A glutamate on a strongly acidic helix marks the centre of this site on the target, a DUF2750 domain-containing protein from Bacteroidota. More carboxylates surround it, and beside it lies a hydrophobic patch shared with a second helix. The binder is a 126-residue nanobody (VHH).

Target sequence: MKITNKEIEAVSQLEAFQRYEYFIKRVADSEKMYTLVDENGTFAIADIENSAVLSVWSASEFAEENVVDEWRSFSVKEITLEEFEEEIIDMIEKNNWVMNVFSIKGKSGFIVDINEFAKDLSIEMQKYH

Starting nanobody: QVQLVESGGGSVQAGGSLRLSCAASGNTFSIRVMGWFRQAPGKEREGVAALRTGSGTTYYADSVKGRFTVSLDNAKNTVYLQMNSLKPEDTALYYCAAVFLLGASKALRADKYQYWGQGTQVTVSA

Structure prediction before any mutation:
Amino acid sequence: MKITNKEIEAVSQLEAFQRYEYFIKRVADSEKMYTLVDENGTFAIADIENSAVLSVWSASEFAEENVVDEWRSFSVKEITLEEFEEEIIDMIEKNNWVMNVFSIKGKSGFIVDINEFAKDLSIEMQKYH
Amino acid sequence: QVQLVESGGGSVQAGGSLRLSCAASGNTFSIRVMGWFRQAPGKEREGVAALRTGSGTTYYADSVKGRFTVSLDNAKNTVYLQMNSLKPEDTALYYCAAVFLLGASKALRADKYQYWGQGTQVTVSA
């Protein structure tokens, strides 16, 4: 999915919860999200306040802006909602990860556990259709 | 809002077959996993079979593998449970259930399902 520089700039001005709402709407529509992986396909996991977090974005362009510093050798990976359901949810639960939704340079994303994320996405999917 | 309506229950002799149906209506786009559960008197509700509506991936309890088959008719928004080689211990109230987002390891966990039908009785006589 391609997005414009105008959209990137506009969304980057939003606060974390507003970016999370934008993320939910985009994922409900596209049924995919984006994360970072190393050369072996291992997900980029960070520690925030003693929680291991999986960072996700609604478009590859947003994820690419986070390929910096400690993650500069990582690449963007697309996750379809189907892959998320069949594989990623179990990983999140097994490893006690939380989701860090839509972090941007200098600002943390919205931190949400998998159960709350699933609830929010389900509600948005009902509206969309 | 999703509504689930089961049908096809009844009485059958051991070794017989039954086919249960669960018709889903309402906002069915918000469900991506459908499952069958059963509860015998005095026992906990247990998972029997489940299916992902998109990929068609299926899950079965060990006690029913090889005897039961879950399938989906997308055109009718209806999930089926074909039950063959029925045994008296299969006697139970069978429920259809659905949920939006569910990991593979939890596919047969009743506490993870959001929408429930009212159930249809299956009785298998010796």
């Amino acid at each position: 999915m391609k997005i414009t520089n105008k959209e990137i700039e506009a969304v980057s001005q939003l606060e974390a919860f507003q970016r999370y709402e934008y993320f939910i709407k985009r994922v409900a529509d596209s049924e995919k999200m984006y994360t970072l992986v190393d050369e072996n396909g291992t997900f980029a996991i960070a520690d925030i306040e003693n929680s291991a977090v999986l960072s996700v974005w609604s478009a590859s362009e947003f994820a690419e802006e986070n390929v910096v510093d400690e993650w500069r050798s990582f690449s963007v990976k697309e996750i379809t909602l189907e892959e998320f359901e069949e594989e990623i949810i179990d990983m999140i639960e097994k490893n006690n990860w939380v989701m860090n939704v839509f972090s941007i340079k200098g600002k943390s994303g919205f931190i949400v556990d998998i159960n709350e994320f699933a609830k929010d996405l389900s509600i948005e999917m009902q509206k969309y259709h | 809002q999703v509504q689930l309506v089961e049908s096809g229950g009844g009485s059958v002799q051991a070794g017989g077959s039954l086919r249960l149906s669960c018709a889903a209506s309402g906002n069915t786009f918000s469900i991506r996993v459908m499952g069958w559960f059963r509860q015998a008197p005095g026992k906990e509700r247990e998972g029997v079979a489940a299916l992902r509506t998109g990929s068609g991936t299926t899950y079965y309890a060990d006690s029913v593998k090889g005897r039961f088959t879950v399938s989906l008719d997308n055109a009718k928004n209806t999930v089926y449970l074909q039950m063959n080689s029925l045994k008296p211990e299969d006697t139970a109230l069978y429920y259809c259930a659905a949920v939006f987002l569910l990991g593979a390891s939890k596919a047969l966990r009743a506490d993870k399902y959001q929408y429930w039908g009212q159930g249809t009785q299956v009785t298998v006589s010796a």

Residues are numbered sequentially along each chain, not by an antibody scheme. All structures and effects described here are computed predictions, and none has been confirmed by experiment.

The central glutamate is target E85. In the starting model it forms salt bridges with binder R32 in CDR1, which also pairs with target E31, and binder R52 in CDR2, which also pairs with target E86. The nanobody's CDR3 covers the hydrophobic patch with F100 and L101, then runs past target D90 and E93. Each step applies edits to the reference, the best design so far, which is initially the starting nanobody.

Step 1 makes R32Y and L102I, and predicted affinity decreases sharply. Binder R32 had paired with target E31 and E85 while lying against L81. The tyrosine gives this up for a hydrogen bond to target Q126. Binder position 102 only grazes target E85 and I89 with either side chain, so the lost salt bridges are the likelier cause.

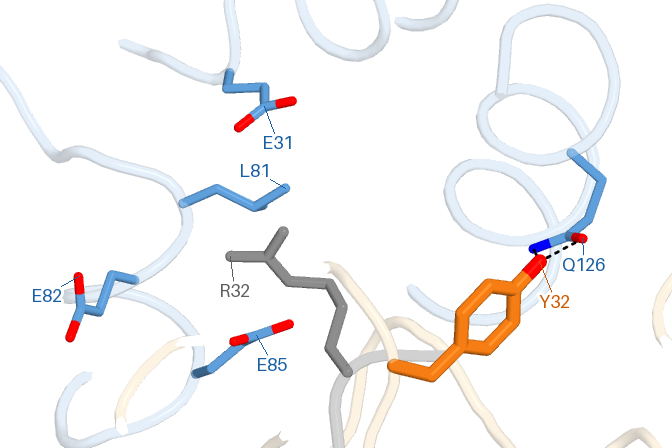
R32Y near target E31, E85 and Q126, with the old side chain in gray, the new one in orange and target residues in blue. In every panel, a dashed line is a polar contact in that particular model; the text counts only contacts that most of the models share.

Step 2 pairs R32K with S105G and is predicted to be highly deleterious. The model cannot place this variant reliably, so its contacts are unknown. Lysine keeps the charge but lacks arginine's broad, flat guanidinium group, which may be needed to span target E31 and E85. Glycine removes the CDR3 hydroxyl that bonded to target D90, and either change could be responsible.

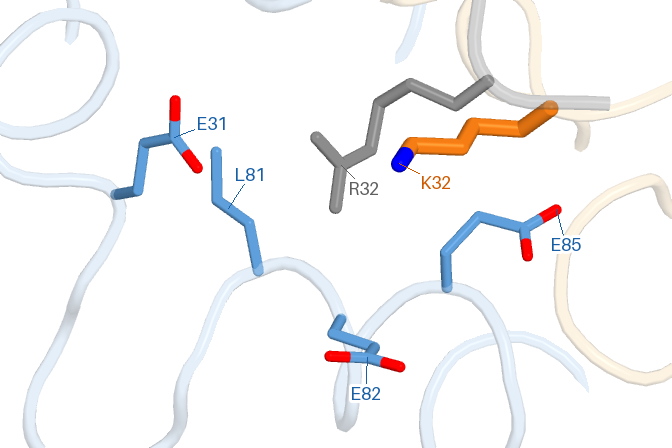
R32K beside target E31, L81, E82 and E85.

With S55Q, F100Y and Y115P in step 3, the nanobody is much less likely to bind, by the model. No dependable complex emerges. In the reference, binder S55 hydrogen-bonds to target E82 and E86, binder F100 rests on target L121, S122 and M125, and binder Y115 just brushes target Q126. A hydroxyl may be costly to bury on the hydrophobic patch, and proline could distort the base of CDR3.

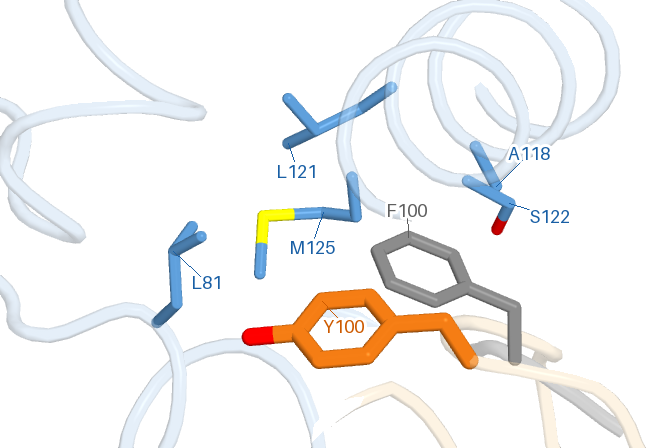
F100Y among target A118, L121, S122 and M125.

Step 4 introduces F29S, R32G and S105Y, which together are expected to reduce affinity greatly. The variant's placement is uncertain. Its CDR1 lacks both the ring that lay against target H129 and the arginine that paired with target E31 and E85, while a bulky ring replaces the small serine at target D90.

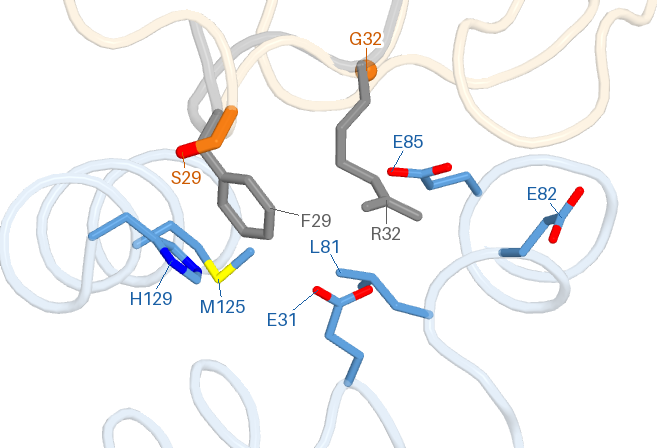
R32G and F29S, overlaid on the reference pose, near target E31, E85 and H129.

In step 5, F29Y and S30T are predicted to be beneficial. These CDR1 positions keep their respective contacts with target H129 and Q126, and both now also reach target M125. The slightly larger side chains seem to cover the methionine better, though their separate contributions are unknown. Both edits enter the reference.

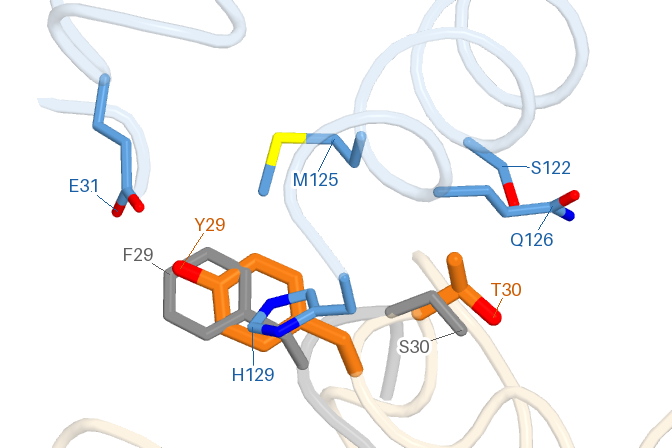
F29Y and S30T alongside target M125, Q126 and H129.

Step 6 combines Y29L, R32N and S105N, with a large decrease in predicted affinity. The model settles on no clear binding mode. Asparagine is neutral and too short to reproduce the links from binder R32 to target E31 and E85, and leucine removes the aromatic face that met target M125 and H129. The serine bonded to target D90 changes too, so the cause may be shared.

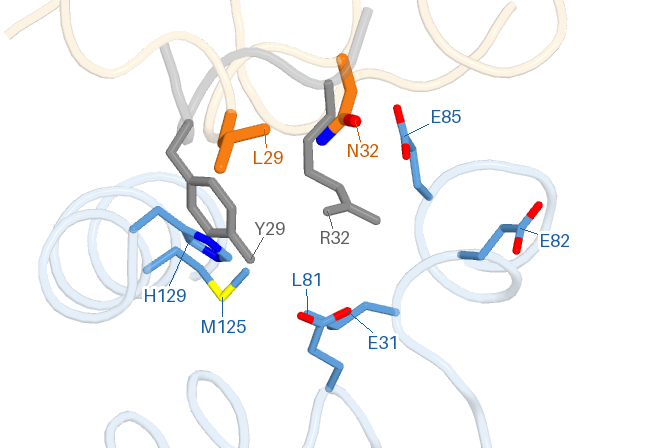
R32N and Y29L with target E31, E85, M125 and H129.

The edits of step 7, R32Q, F100Y and L102I, are predicted to be severely damaging. There is no trustworthy geometry to inspect. Glutamine can donate hydrogen bonds but cannot offset the charge of target E31 and E85, and tyrosine adds polarity where binder F100 met target L121 and M125. Either seems a likelier cause than the conservative edit at binder position 102.

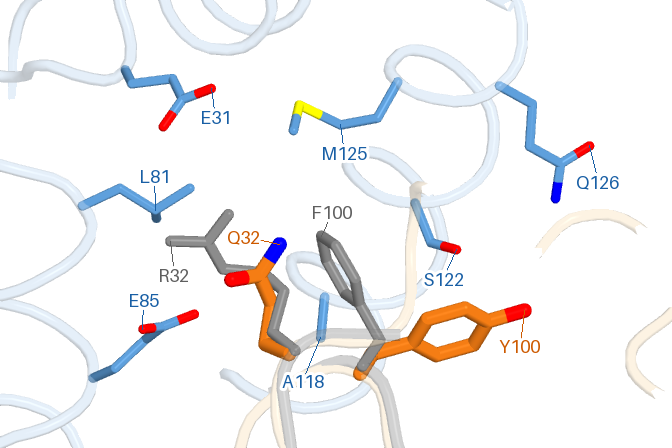
F100Y and R32Q, superimposed on the reference pose, with target E31, E85, S122 and M125.

Step 8 brings in Y29L, F100N and G103R, and the model rates binding as far less likely. It also leaves the pose unresolved. The binder loses the aromatic rings that flanked target M125. Binder G103 sat at the edge of contact with target E85, I89 and D90, where an arginine might suit the charge yet lack room.

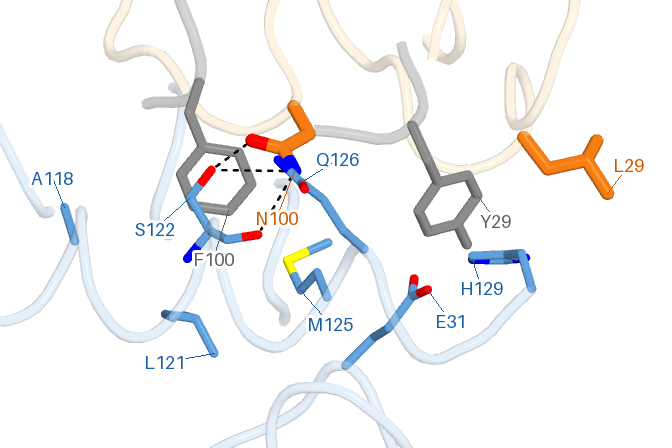
F100N and Y29L around target L121, M125 and H129.

Step 9 makes V33A, S55K and L102V, and predicted affinity increases. Binder S55 had touched target E82 and hydrogen-bonded to E86. The lysine forms a salt bridge with target E86, a natural match for this acidic helix, and elsewhere binder K112 gains one with target E93. Binder position 33 has no consistent target contact and position 102 stays marginal, so the lysine is the most visible explanation, although it is not tested alone. All three edits are carried forward.

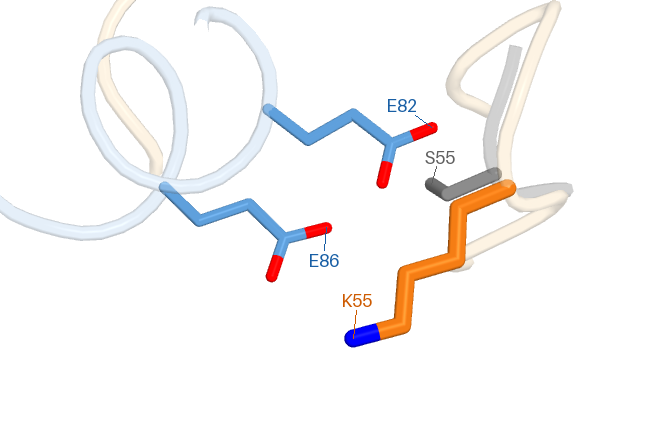
S55K next to target E82 and E86.

In step 10, N27H, T57N and F100L are expected to reduce affinity substantially. Binder position 27 still only skims target Q126, and position 57 keeps its hydrogen bond to target E86. Leucine at binder position 100 retains target L121, S122 and M125 but misses A118, which the phenylalanine reaches in the reference. The salt bridge from binder K55 to target E86 also disappears. These losses may outweigh new CDR1 contacts with target M125.

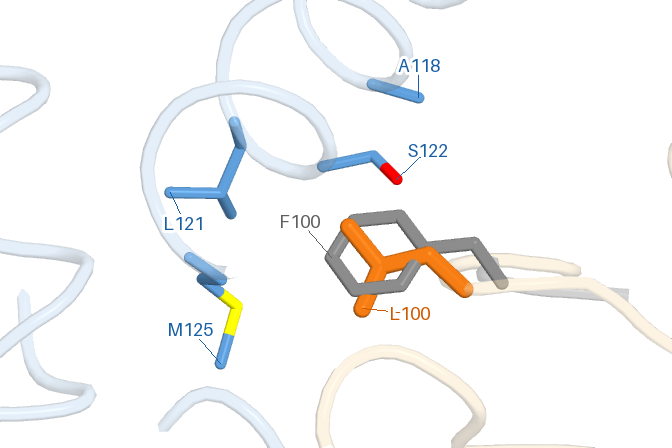
F100L facing target A118, L121, S122 and M125.

Step 11, T30A with R32L, is predicted to be strongly deleterious. The nanobody has no well-defined position on the target. Leucine could in principle mimic the arginine's nonpolar contact with target L81, but it offers nothing to target E31 and E85. Alanine also trims the side chain that touched target Q126.

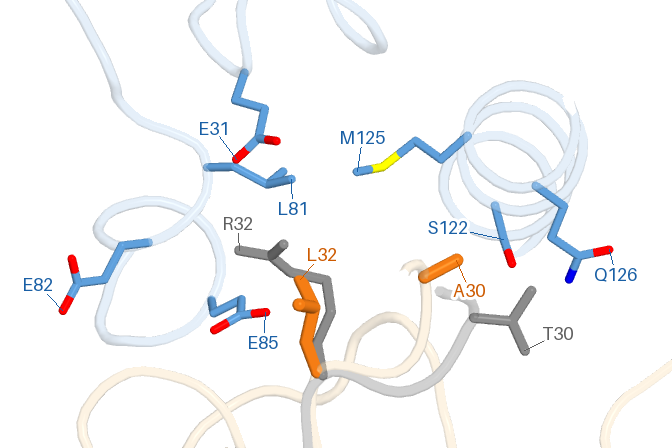
R32L and T30A near target E31, L81, E85 and Q126.

Step 12 applies K55S, T57I and L101Q, and predicted affinity decreases. The CDR2 edits remove the salt bridge and hydrogen bond to target E86, although the isoleucine leans on that residue and binder Y59 picks up a bond to it. Glutamine at binder position 101 hydrogen-bonds to target E85 but puts a polar amide beside target I89 and A118. Binder R32 also loses target E31 and L81, and the new contacts apparently fail to compensate.

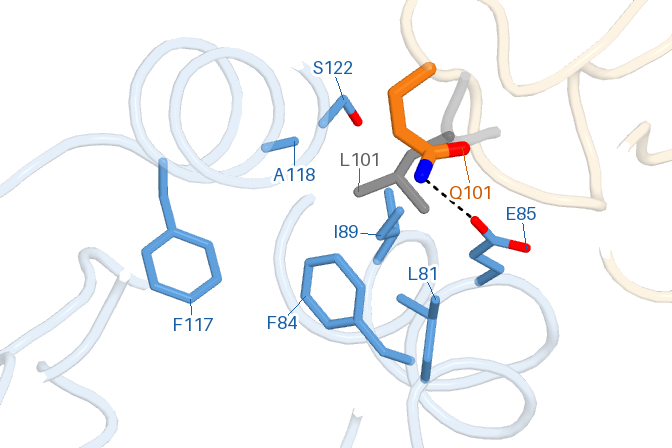
L101Q amid target F84, E85, I89 and A118.

L101F, A104L and S105Y make up step 13 and are predicted to be very damaging. The phenylalanine spreads further than leucine did, adding target L81, F84, I89 and L121. Binder position 104 keeps its backbone bond to target D90, while the tyrosine trades serine's bonds to D90 for contacts along target D90, E93 and K94. Meanwhile binder R32 loses target E31 and L81. One reading is that the larger ring displaces the arginine, so a local gain in packing costs the wider interface.

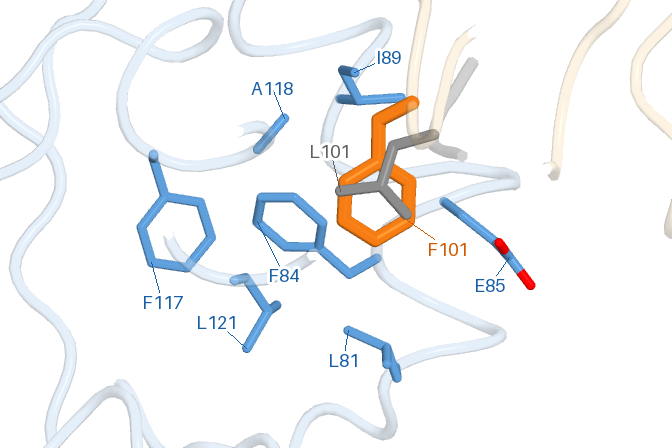
L101F surrounded by target L81, F84, I89, A118 and L121.

Step 14 makes Y29Q, K55H and G103H, leaving a design that is much less likely to bind, by the model. Its contacts cannot be assigned with confidence. Glutamine removes the ring at target H129, and a mostly neutral histidine is a poor substitute for the lysine paired with target E86. The other histidine adds bulk where the binder's glycine passed close to target I89 and D90.

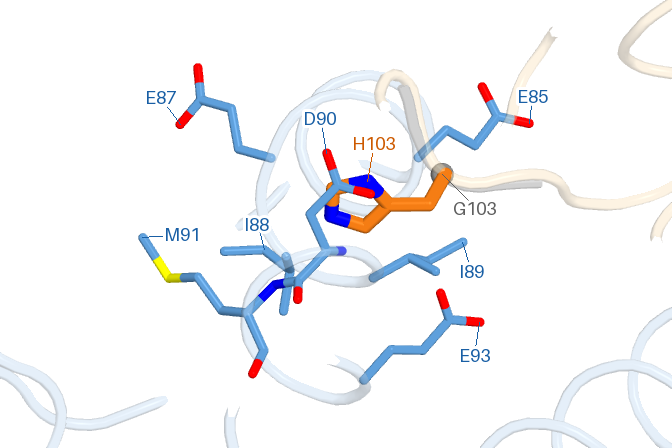
G103H, placed on the reference pose, by target E85, I89 and D90.

In step 15, G54R, V99T and S105D are predicted to be advantageous. The new arginine only just reaches target E82, and binder position 99 has no stable target contact before or after. The aspartate keeps the backbone hydrogen bond to target D90 but brings like charges together, which is normally unfavorable. These local contacts do not explain the gain. It may come from elsewhere, as binder Y29 gains a hydrogen bond to target E31, binder T30 meets target M125, and binder R32 adds a salt bridge to target E82. The reference takes all three edits.

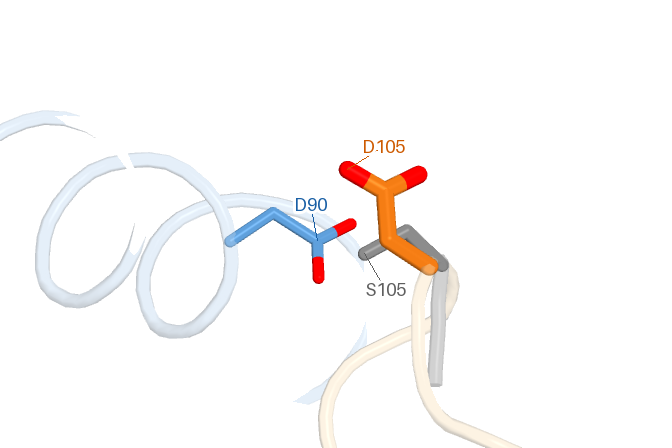
S105D opposite target D90.

Step 16 combines R32H, R52K and F100L, and predicted affinity decreases steeply. Histidine hydrogen-bonds to target E85 where arginine had formed salt bridges with E31, E82 and E85. Lysine scarcely reaches target E85, whereas binder R52 bonded to its backbone and lay along E85 and E86. Leucine again misses target A118. The lysine's weak engagement suggests that charge alone does not reproduce an arginine's fit here.

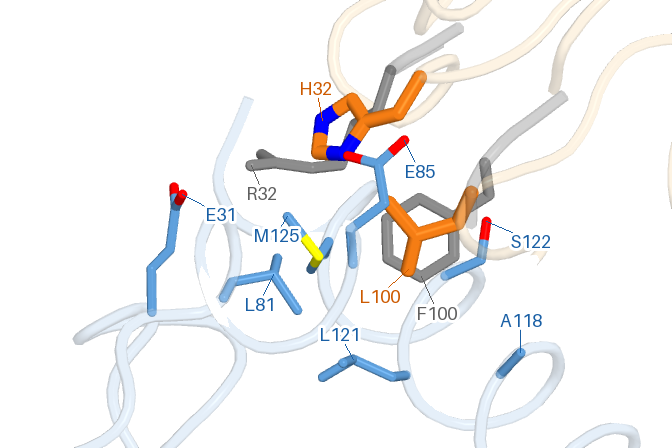
F100L and R32H with target E31, E85, A118 and M125.

Step 17 introduces Y29F, L101P and G103A, which are expected to reduce affinity markedly. Without its hydroxyl, binder position 29 loses its hydrogen bonds to target E31 and H129. Proline touches target E85 in place of the leucine's hydrophobic partners, target L81, F84 and A118, and alanine meets target I89 and E93. The whole pose shifts, and binder R32 parts from target E31, L81 and E82, perhaps because a stiffer CDR3 seats differently.

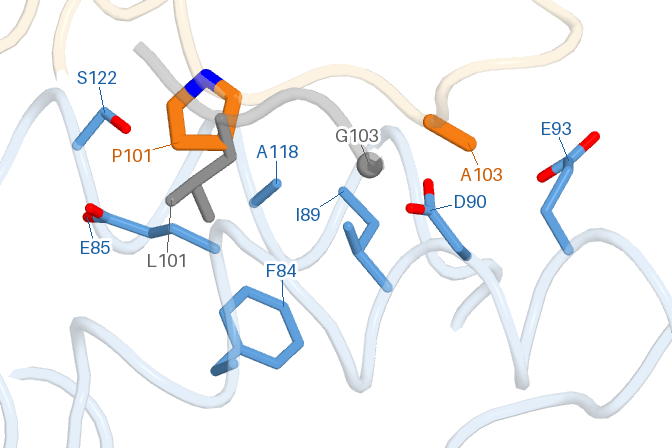
L101P and G103A near target F84, E85, I89, E93 and A118.

In step 18, N27L, T30L and R32K are predicted to be highly damaging. No reliable arrangement is found. Binder N27 had little contact with target Q126, while binder T30 sat against target M125, where leucine may fit poorly. As in step 2, lysine may be unable to hold the target's cluster of glutamates as arginine does, though the accompanying edits prevent a firm conclusion.

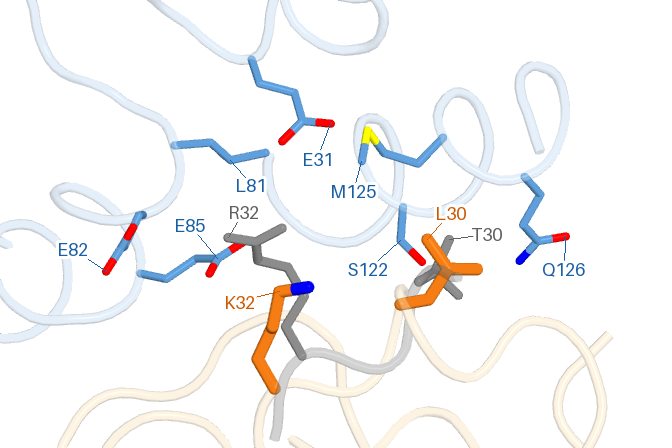
R32K and T30L beside target E31, E82, E85 and M125.

The best design overall is the reference from step 15. It carries F29Y, S30T, V33A, G54R, S55K, V99T, L102V and S105D. Its predicted affinity is far higher than that of the starting nanobody, and its interface is modelled with confidence.

Final nanobody: QVQLVESGGGSVQAGGSLRLSCAASGNTYTIRAMGWFRQAPGKEREGVAALRTRKGTTYYADSVKGRFTVSLDNAKNTVYLQMNSLKPEDTALYYCAATFLVGADKALRADKYQYWGQGTQVTVSA

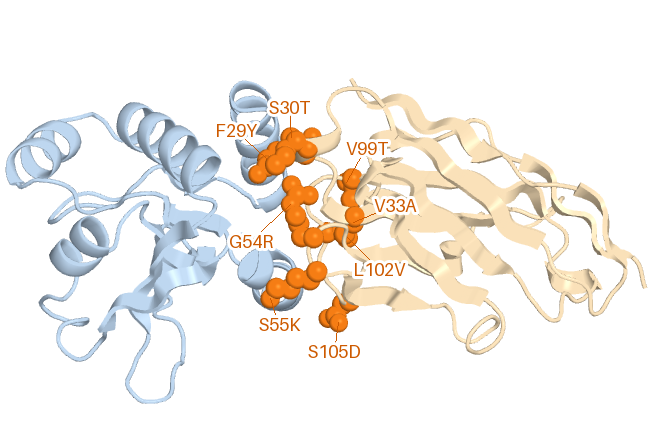
The whole final complex, with the target in pale blue, the binder in pale orange and side chains that differ from the start as orange spheres.

The predictions favor a binder that meets the acidic helix with positive and hydrogen-bonding side chains and covers the adjacent patch with well-fitted hydrophobic ones. Because edits always come in groups, each positional preference is an inference. Arginine at binder position 32 has the most support: it engages target E31, E82 and E85, and every variant lacking it fares much worse. Binder R52, K55 and T57 extend that coverage across target E82, E85 and E86. On the hydrophobic patch, the favored binder residues are phenylalanine at 100, against target A118, L121 and M125, and leucine at 101, against target L81, F84 and A118.

At the rim, the models favor binder Y29 and T30 near target E31, M125 and H129, backbone hydrogen bonds from binder positions 104 and 105 to target D90, and binder lysines 106 and 112 by target E93. They argue against replacing binder R32, even with lysine, against smaller or more polar residues at 100, against amide, aromatic or proline residues at 101, and against adding a side chain at G103.